A binder for the AraC effector-binding domain-containing protein from Bacillales had to cover a chemically mixed surface of helices, strands and loops. Aliphatic and aromatic side chains lay among small polar groups and charges of both signs, so any burial of nonpolar surface had to be reconciled with the needs of polar neighbours. All structures and binding outcomes described here came from computation, and none was measured.

Target sequence: MNKRINKVFQVVGKKNKGLYSNLASEVPINAQGFMSRIDEIKNHLGVEVSLFEPKKGEDHKEGHYYVGVLVKGKMDEVPAGMEYIEISGEFVSTRGSMTVVSDLYTSLQKWSKEHGYHPTQESYFIEMYHPVEEGEEVEIYIPINSCIDNVTSKESQLVT

Starting minibinder, 63 residues: EEEEEEEEEEELELRLEGYRLRDKEIREERDDDGNTWIFSFAIFEDEDGNEYQPRPVVILYIN

The predicted pose of the binder on its target:
């Protein structure tokens, strides 16, 4: 269930910024808006994803996040207001029912610490959502070590 | 001095189609390793009082 894996995510999504205290209400609104436009993305795979910036301390009150969808292959053109983002790296991962997502995170982090894997605050953690007959499953990826994240303004990410 | 009183009217325009934000619930879990896991839930309500609760949002707070 819990595992360590190297993976590449290819995502088209919309970047947002908000107060962590407001994300519970803000994210669903933005995700609904984004998913209403998913047919504009020809190469989409139908897998909704979210990317979240980890909170880095008490004074870090706003975070960035993406609401998006997995795509097959790099996209040179994306619909207005969207961007292509590619995240590559090493993760710890698990999957299970969305109804116990808090337990999934807690278990994954405990397992990771026991195996010597240390989450990084420098990259997004990722949720992938899978409709199933009895609701929804979430697939969680938490980056370990500093993943190399490439937003499609390619050159800007290689220069500090 | 009374900056917190301004709050700025909660400039949030929180809507989900056909629903209005009714409440937010937050559950924090702190472990002995100093990590904080914040699980937050929104509760929306339509005109007829039907509730809708979208996915919770998880905030990883790794110290």
């Amino acid at each position: 269930m819990n595992k360590r894996i190297n993976k590449v995510f290819q995502v088209v999504g919309k970047k947002n910024k908000g107060l962590y205290s407001n994300l519970a209400s803000e994210v669903p609104i933005n995700a609904q808006g984004f998913m209403s436009r998913i047919d504009e993305i020809k190469n989409h795979l139908g897998v909704e994803v979210s990317l979240f910036e980890p909170k880095k301390g008490e004074d870090h009150k706003e975070g960035h996040y993406y609401v998006g969808v997995l795509v097959k292959g790099k996209m040179d053109e994306v619909p207005a207001g969207m961007e292509y983002i590619e995240i590559s790296g090493e993760f710890v991962s698990t999957r299970g029912s969305m109804t116990v997502v808090s337990d999934l995170y807690t278990s994954l982090q405990k397992w990771s610490k026991e195996h010597g894997y240390h989450p990084t605050q420098e990259s997004y953690f990722i949720e992938m959502y899978h409709p199933v007959e009895e609701g929804e499953e979430v697939e969680i990826y938490i980056p370990i070590n500093s993943c190399i994240d490439n937003v499609t303004s390619k050159e800007s990410q290689l220069v500090t | 001095e009374e900056e917190e009183e301004e709050e700025e009217e909660e400039e949030l325009e929180l809507r989900l189609e056909g629903y209005r934000l009714r409440d937010k619930e937050i559950r924090e879990e702190r472990d002995d390793d100093g990590n904080t896991w914040i699980f937050s839930f929104a509760i929306f309500e339509d005109e007829d009082g039907n509730e809708y609760q979208p996915r919770p949002v998880v905030i990883l707070y790794i110290n």

In the starting model, the binder's L16, L21, A42 and F44 lay against the target's helical stretch from A24 to Q32. Its last strand, V57 to I62, ran past the target's Y20, K55, Y105 and F125, while its D33 and R55 formed salt bridges. Each design was made by swapping binder residues in the best sequence so far, called the reference.

## Design 1: L14I, D33V, P56F

The variant carrying L14I, D33V and P56F had lower predicted affinity than the starting reference. The binder's helical L14 had no regular partner, but in its loops D33 had paired with the target's K113 and P56 had rested on M98. Valine could not supply the charge, and phenylalanine lacked proline's backbone constraint. Either might have mattered, but the variant could not be placed reliably on the target.

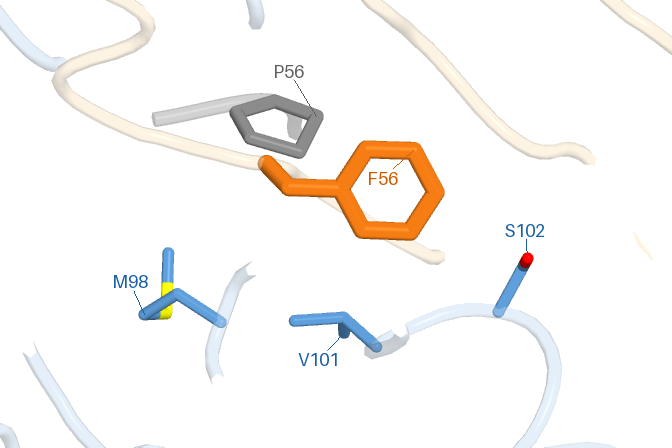
P56F near M98, V101 and S102, with the old side chain in gray, the new one in orange and target residues in blue. Dashes in these pictures mark polar contacts in a single prediction; the description keeps to bonds found in a majority of the models.

## Design 2: L14M, P54L

According to the model, L14M with P54L moved binding downward from the reference. The binder's P54 had sat against the target's P28. Leucine kept the nonpolar character but may have loosened the loop, although no dependable pose emerged to show this.

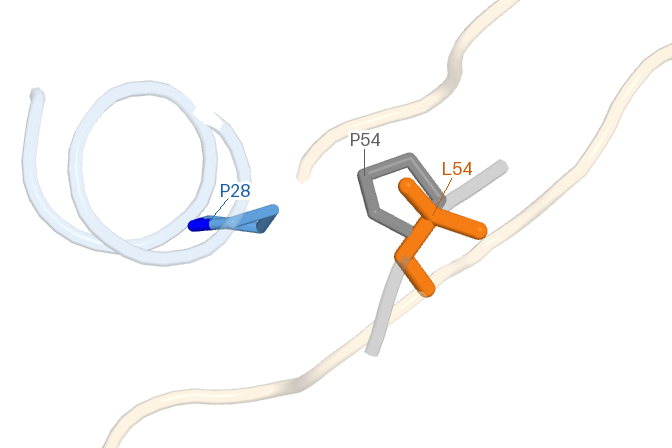
P54L beside the target's P28.

## Design 3: L14V, A42G, P54L

Together, L14V, A42G and P54L appeared strongly unfavorable to predicted binding, and the pose was again uncertain. The binder's A42, in its second strand, had touched the target's A24 and S25. Glycine removed that methyl group and tends to weaken strands, which could explain a steeper fall than in design 2, though position 14 also differed.

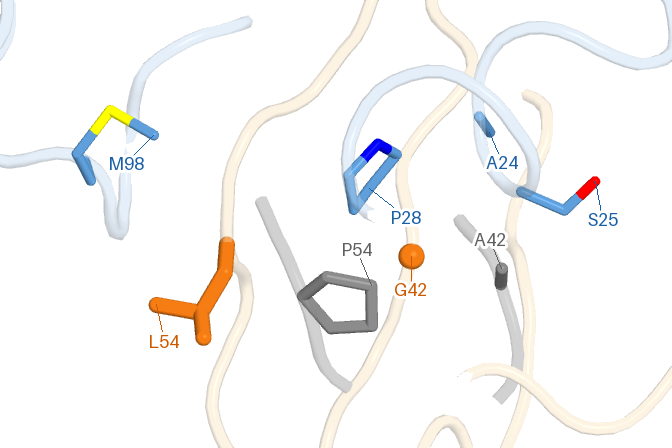
A42G and P54L with the target's A24, S25, P28 and M98.

## Design 4: R55N, V57A

The pair R55N and V57A was predicted to destabilize the complex. The binder's R55 had formed salt bridges with the target's E48 and E136 while lying against M98 and Y129, and its V57 had covered L23, A24 and V27. Short, neutral asparagine and small alanine probably gave up both charge pairing and burial, but their positions could not be modelled with confidence.

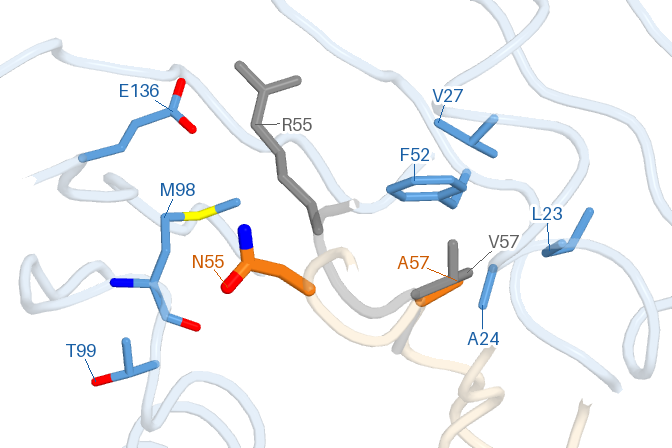
R55N and V57A with target residues including L23, A24, V27, M98 and E136.

## Design 5: R55K, V58T

The design with R55K and V58T underperformed the reference in predicted binding and yielded no trustworthy pose. Lysine retained the charge but lacked arginine's broad, flat hydrogen-bonding group. Threonine introduced a hydroxyl where the binder's V58 had met the target's Y105. Either seemingly conservative swap could have been responsible.

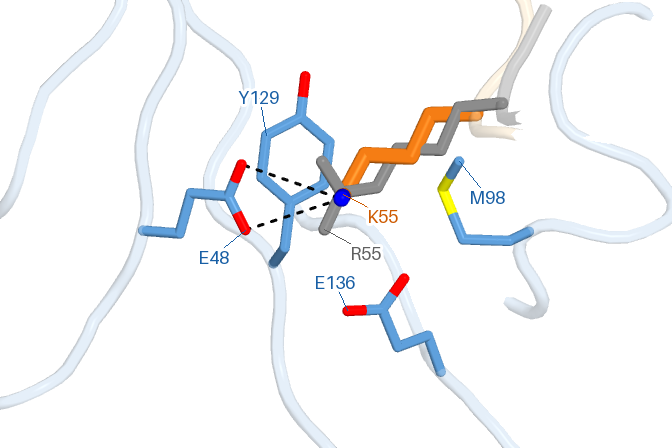
R55K among the target's E48, M98, Y129 and E136.

## Design 6: L14Q, K24Y

Predicted affinity was higher with L14Q and K24Y, and this design became the reference. In the binder's first strand, K24 had only hydrogen-bonded to the backbone of the target's S21. Tyrosine bonded to the backbone of S21, L23 and A24 and lay across S21, N22, A24 and S25, while the binder's I26 gained contact with S21. A ring with a polar tip plausibly suited these small residues and their accessible backbone. Q14 made no lasting contact, though an indirect contribution remained possible.

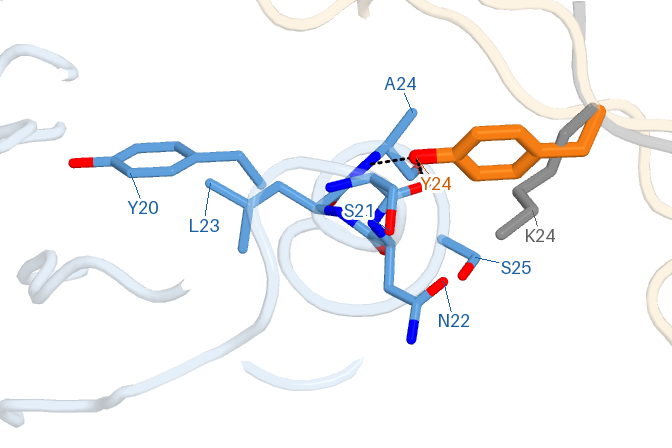
K24Y against the target's Y20 to S25.

## Design 7: S40I, L60W

With S40I and L60W, modelled binding moved neither appreciably up nor down, so the reference stood. In the binder's second strand, I40 rested on the target's A24, which serine had only grazed. In its last strand, W60 kept leucine's backbone bond to the target's K55 and its contacts with F125 and I142, but exchanged Y105 for P54, P119, T120 and Q121. The binder's Y24 lost its hold on S21 and L16 left I29, so gains and losses may have cancelled.

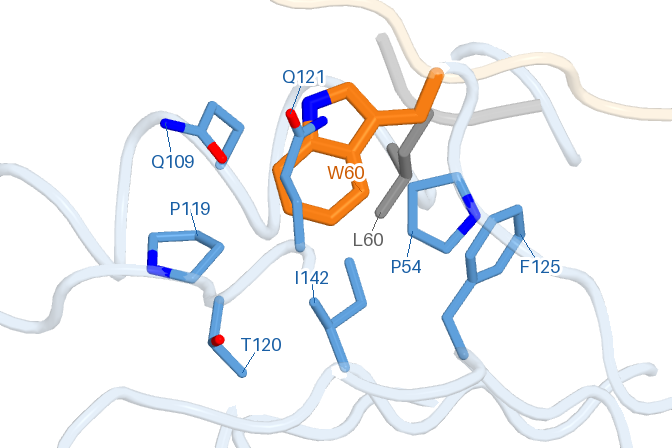
L60W with target residues including P54, P119, Q121, F125 and I142.

## Design 8: Y24K, E29D

Placed in the reference, Y24K and E29D seemed unfavorable to predicted binding. The restored lysine made a hydrogen bond to the target's N22 in place of tyrosine's extensive contacts, and the binder's I26 left S21. Neither acid at binder position 29 engaged the target consistently. Together with design 6, this pointed to the value of tyrosine, though neither design changed it alone.

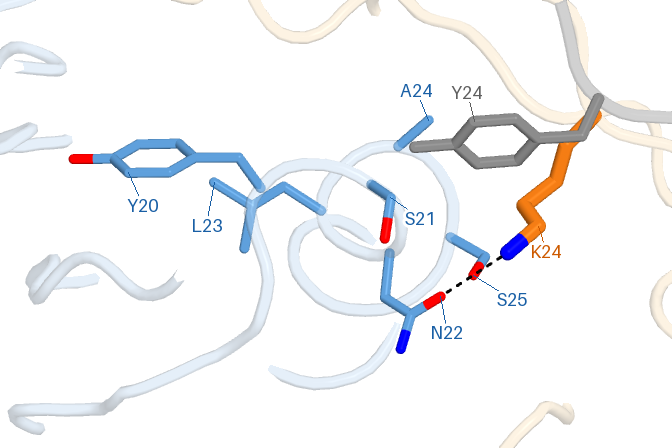
Y24K beside the target's Y20 to S25.

## Design 9: A42L, R55E, Y61A

The computed effect of A42L, R55E and Y61A was a large destabilization, with no credible pose. Glutamate at binder position 55 would have faced the target's E48 and E136, inviting repulsion. Leucine may have crowded the target's A24 and S25, and alanine removed the Y61 side chain that had lain on its K55 and G57 and bonded to the E58 backbone.

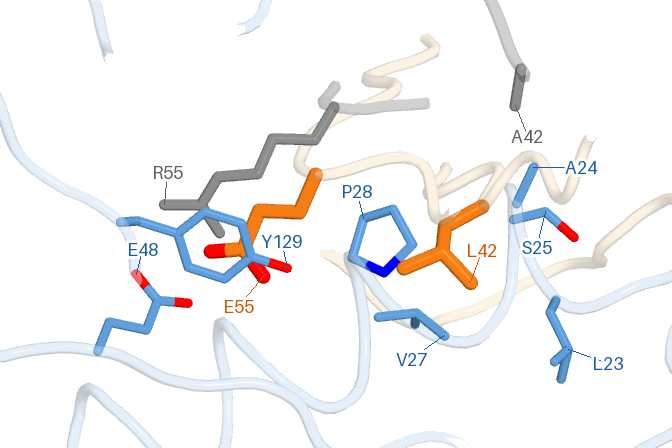
R55E and A42L laid onto the earlier design's pose, near target residues including A24, S25, E48 and Y129.

## Design 10: I26K, F41S, R55L

The set I26K, F41S and R55L fell far short of the reference in predicted binding and could not be positioned reliably. Leucine offered nothing to the target's glutamates, and lysine put a charge where the binder's I26 had met the target's S21. F41 had only brushed the target's A24, so its loss may have acted through the binder's own fold.

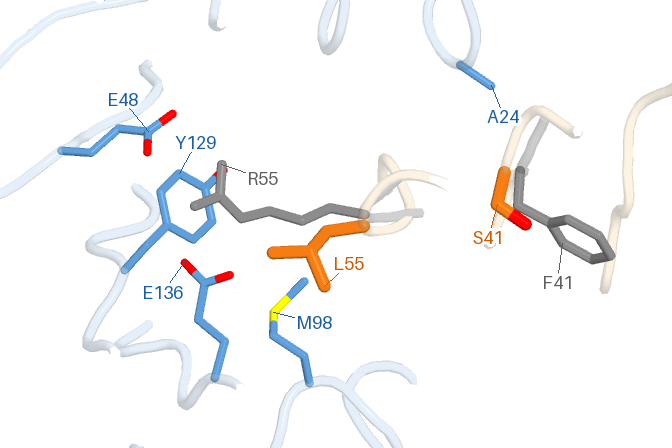
R55L and F41S with the target's A24, E48, M98, Y129 and E136.

## Design 11: E17D, L60W

The variant with E17D and L60W had higher predicted affinity and replaced the reference. Here the binder's W60 lay against the target's Y105, F125 and I142, as leucine had, and its larger ring may have filled this hydrophobic patch better. However, the backbone bond to the target's K55 disappeared, and neither acid at binder loop position 17 had a stable partner. Because tryptophan had brought no net gain in design 7, its benefit, if any, seemed to depend on context.

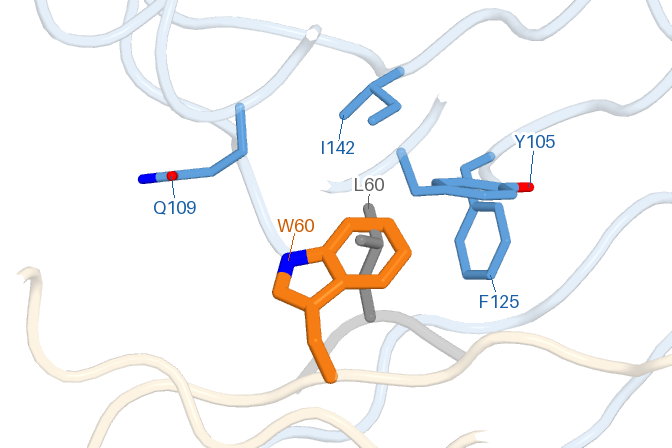
L60W among the target's Y105, Q109, F125 and I142.

## Design 12: Q14L, R15E

In the model, Q14L with R15E moved binding sharply downward. In the current reference, the binder's Q14 made a backbone hydrogen bond to the target's Q32, which R15 also grazed. Neither replacement held a contact. A side-chain swap does not itself remove a backbone group, so the binder's helix may have shifted, but such small losses hardly explained the size of the fall.

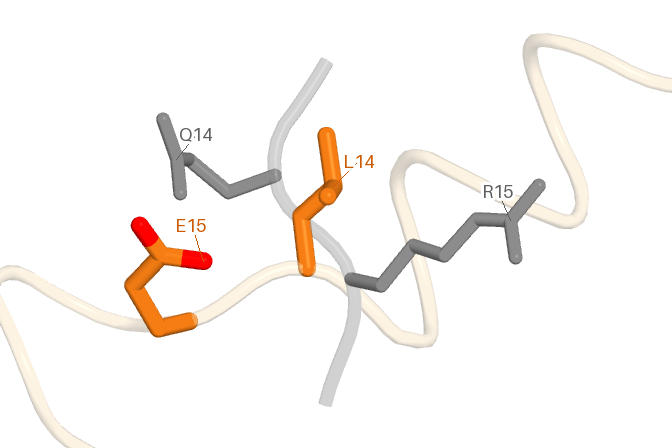
Q14L and R15E, with the old binder laid onto the new pose and no target residue close enough to be drawn.

## Design 13: R15H, F44L

The swaps R15H and F44L appeared highly unfavorable to predicted binding. Histidine lost arginine's slight touch on the target's Q32, while leucine, in the binder's second strand, still met S25 and I29. Nearby, the binder's L16 left Q32, L21 left S25 and Y24 left N22. The smaller side chain at position 44 may have supported these neighbours less well, though histidine could also have disturbed them.

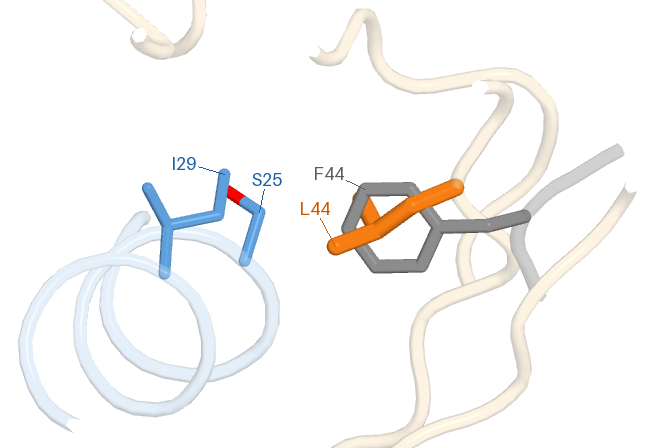
F44L against the target's S25 and I29.

## Design 14: E13D, L16Y

Combining E13D and L16Y was predicted to destabilize the complex greatly. The binder's loop residue L16 had nestled against the target's P28, I29 and Q32, whereas tyrosine found no steady partner, perhaps being too long and rigid. The binder's Y24 also lost backbone bonds to S21 and L23. Position 13 stayed out of contact, although aspartate may have weakened the binder's helix.

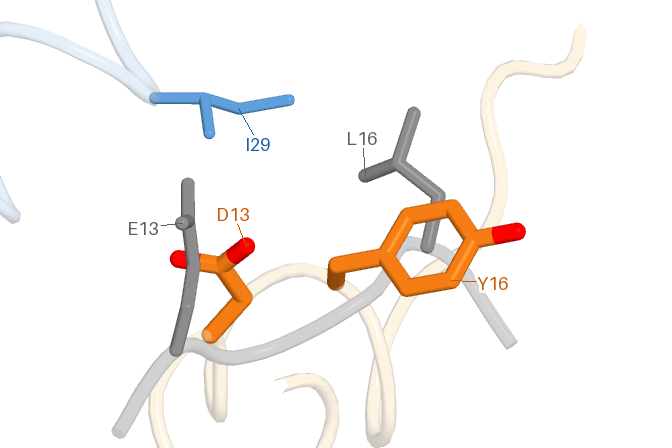
L16Y and E13D near the target's I29, with the old binder laid onto the new pose.

## Design 15: E5V, R15T, Q53I

The set E5V, R15T and Q53I outperformed the reference in predicted binding and was carried forward. In the binder's helix, T15 lightly touched the target's I29 as well as Q32. Helical position 5 and loop position 53 had no persistent target contact before or after, so the contacts left the improvement largely unexplained.

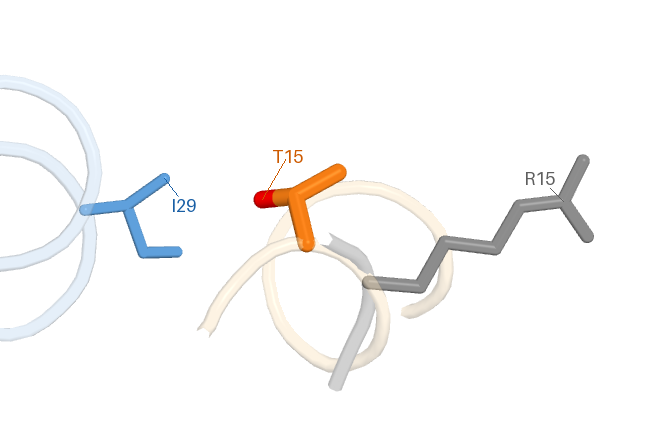
R15T near the target's I29, with the old binder laid onto the new pose.

## Design 16: D31E, S40I

Predicted affinity was much lower with D31E and S40I. In the binder's first strand, E31 just reached the target's T106 and Q109, where aspartate had made no regular contact. I40 again settled on the target's A24, and the binder's Y24 again lost S21, this time along with N22. The parallel with design 7 suggested that isoleucine displaced the tyrosine, although the different partner swaps and outcomes left its cost uncertain.

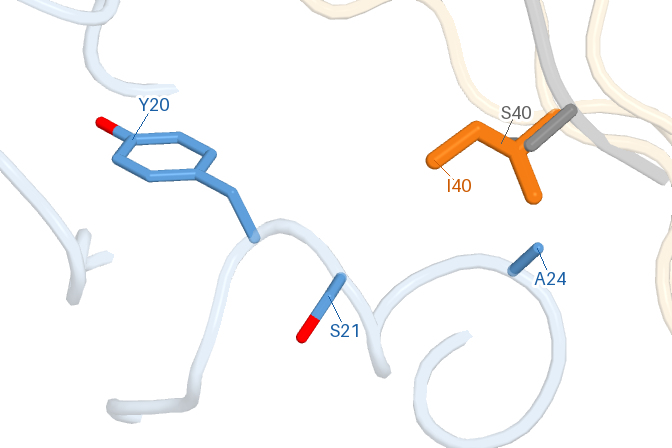
S40I near the target's Y20, S21 and A24.

## The resulting design and the site's preferences

Design 15 was the best overall, with a confidently modelled interface and far better predicted binding than the start. It carried E5V, L14Q, R15T, E17D, K24Y, Q53I and L60W.

Final sequence: EEEEVEEEEEELEQTLDGYRLRDYEIREERDDDGNTWIFSFAIFEDEDGNEYIPRPVVIWYIN

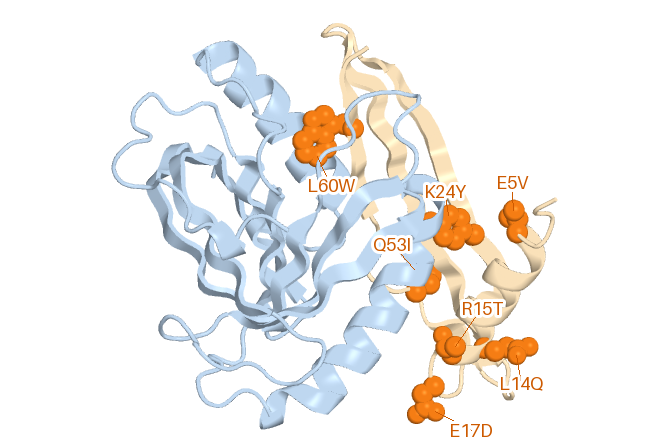
The final complex, with the target in pale blue, the binder in pale orange and side chains that differ from the start as orange spheres.

Since swaps always came in groups, the preferences at single positions remained inferences. Along the target's S21 to Q32, the predictions favored tyrosine at binder position 24 for packing and backbone hydrogen bonds, leucine at 16, phenylalanine at 44, and small residues such as serine at 40 and alanine at 42. They favored arginine at 55, flanked by prolines, opposite the target's E48 and E136, and retained aspartate at 33 opposite K113. In the binder's last strand, they favored valines at 57 and 58, a large hydrophobic residue at 60 against the target's Y105, F125 and I142, and tyrosine at 61 along its K55 to E58 loop.

The changes to avoid, on these predictions, were any tested replacement of the binder's R55, even lysine, loss of the prolines beside it, glycine or leucine at 42, a smaller residue at 44, and bulk at 16 or 40 that came with weakened contacts between Y24 and the target.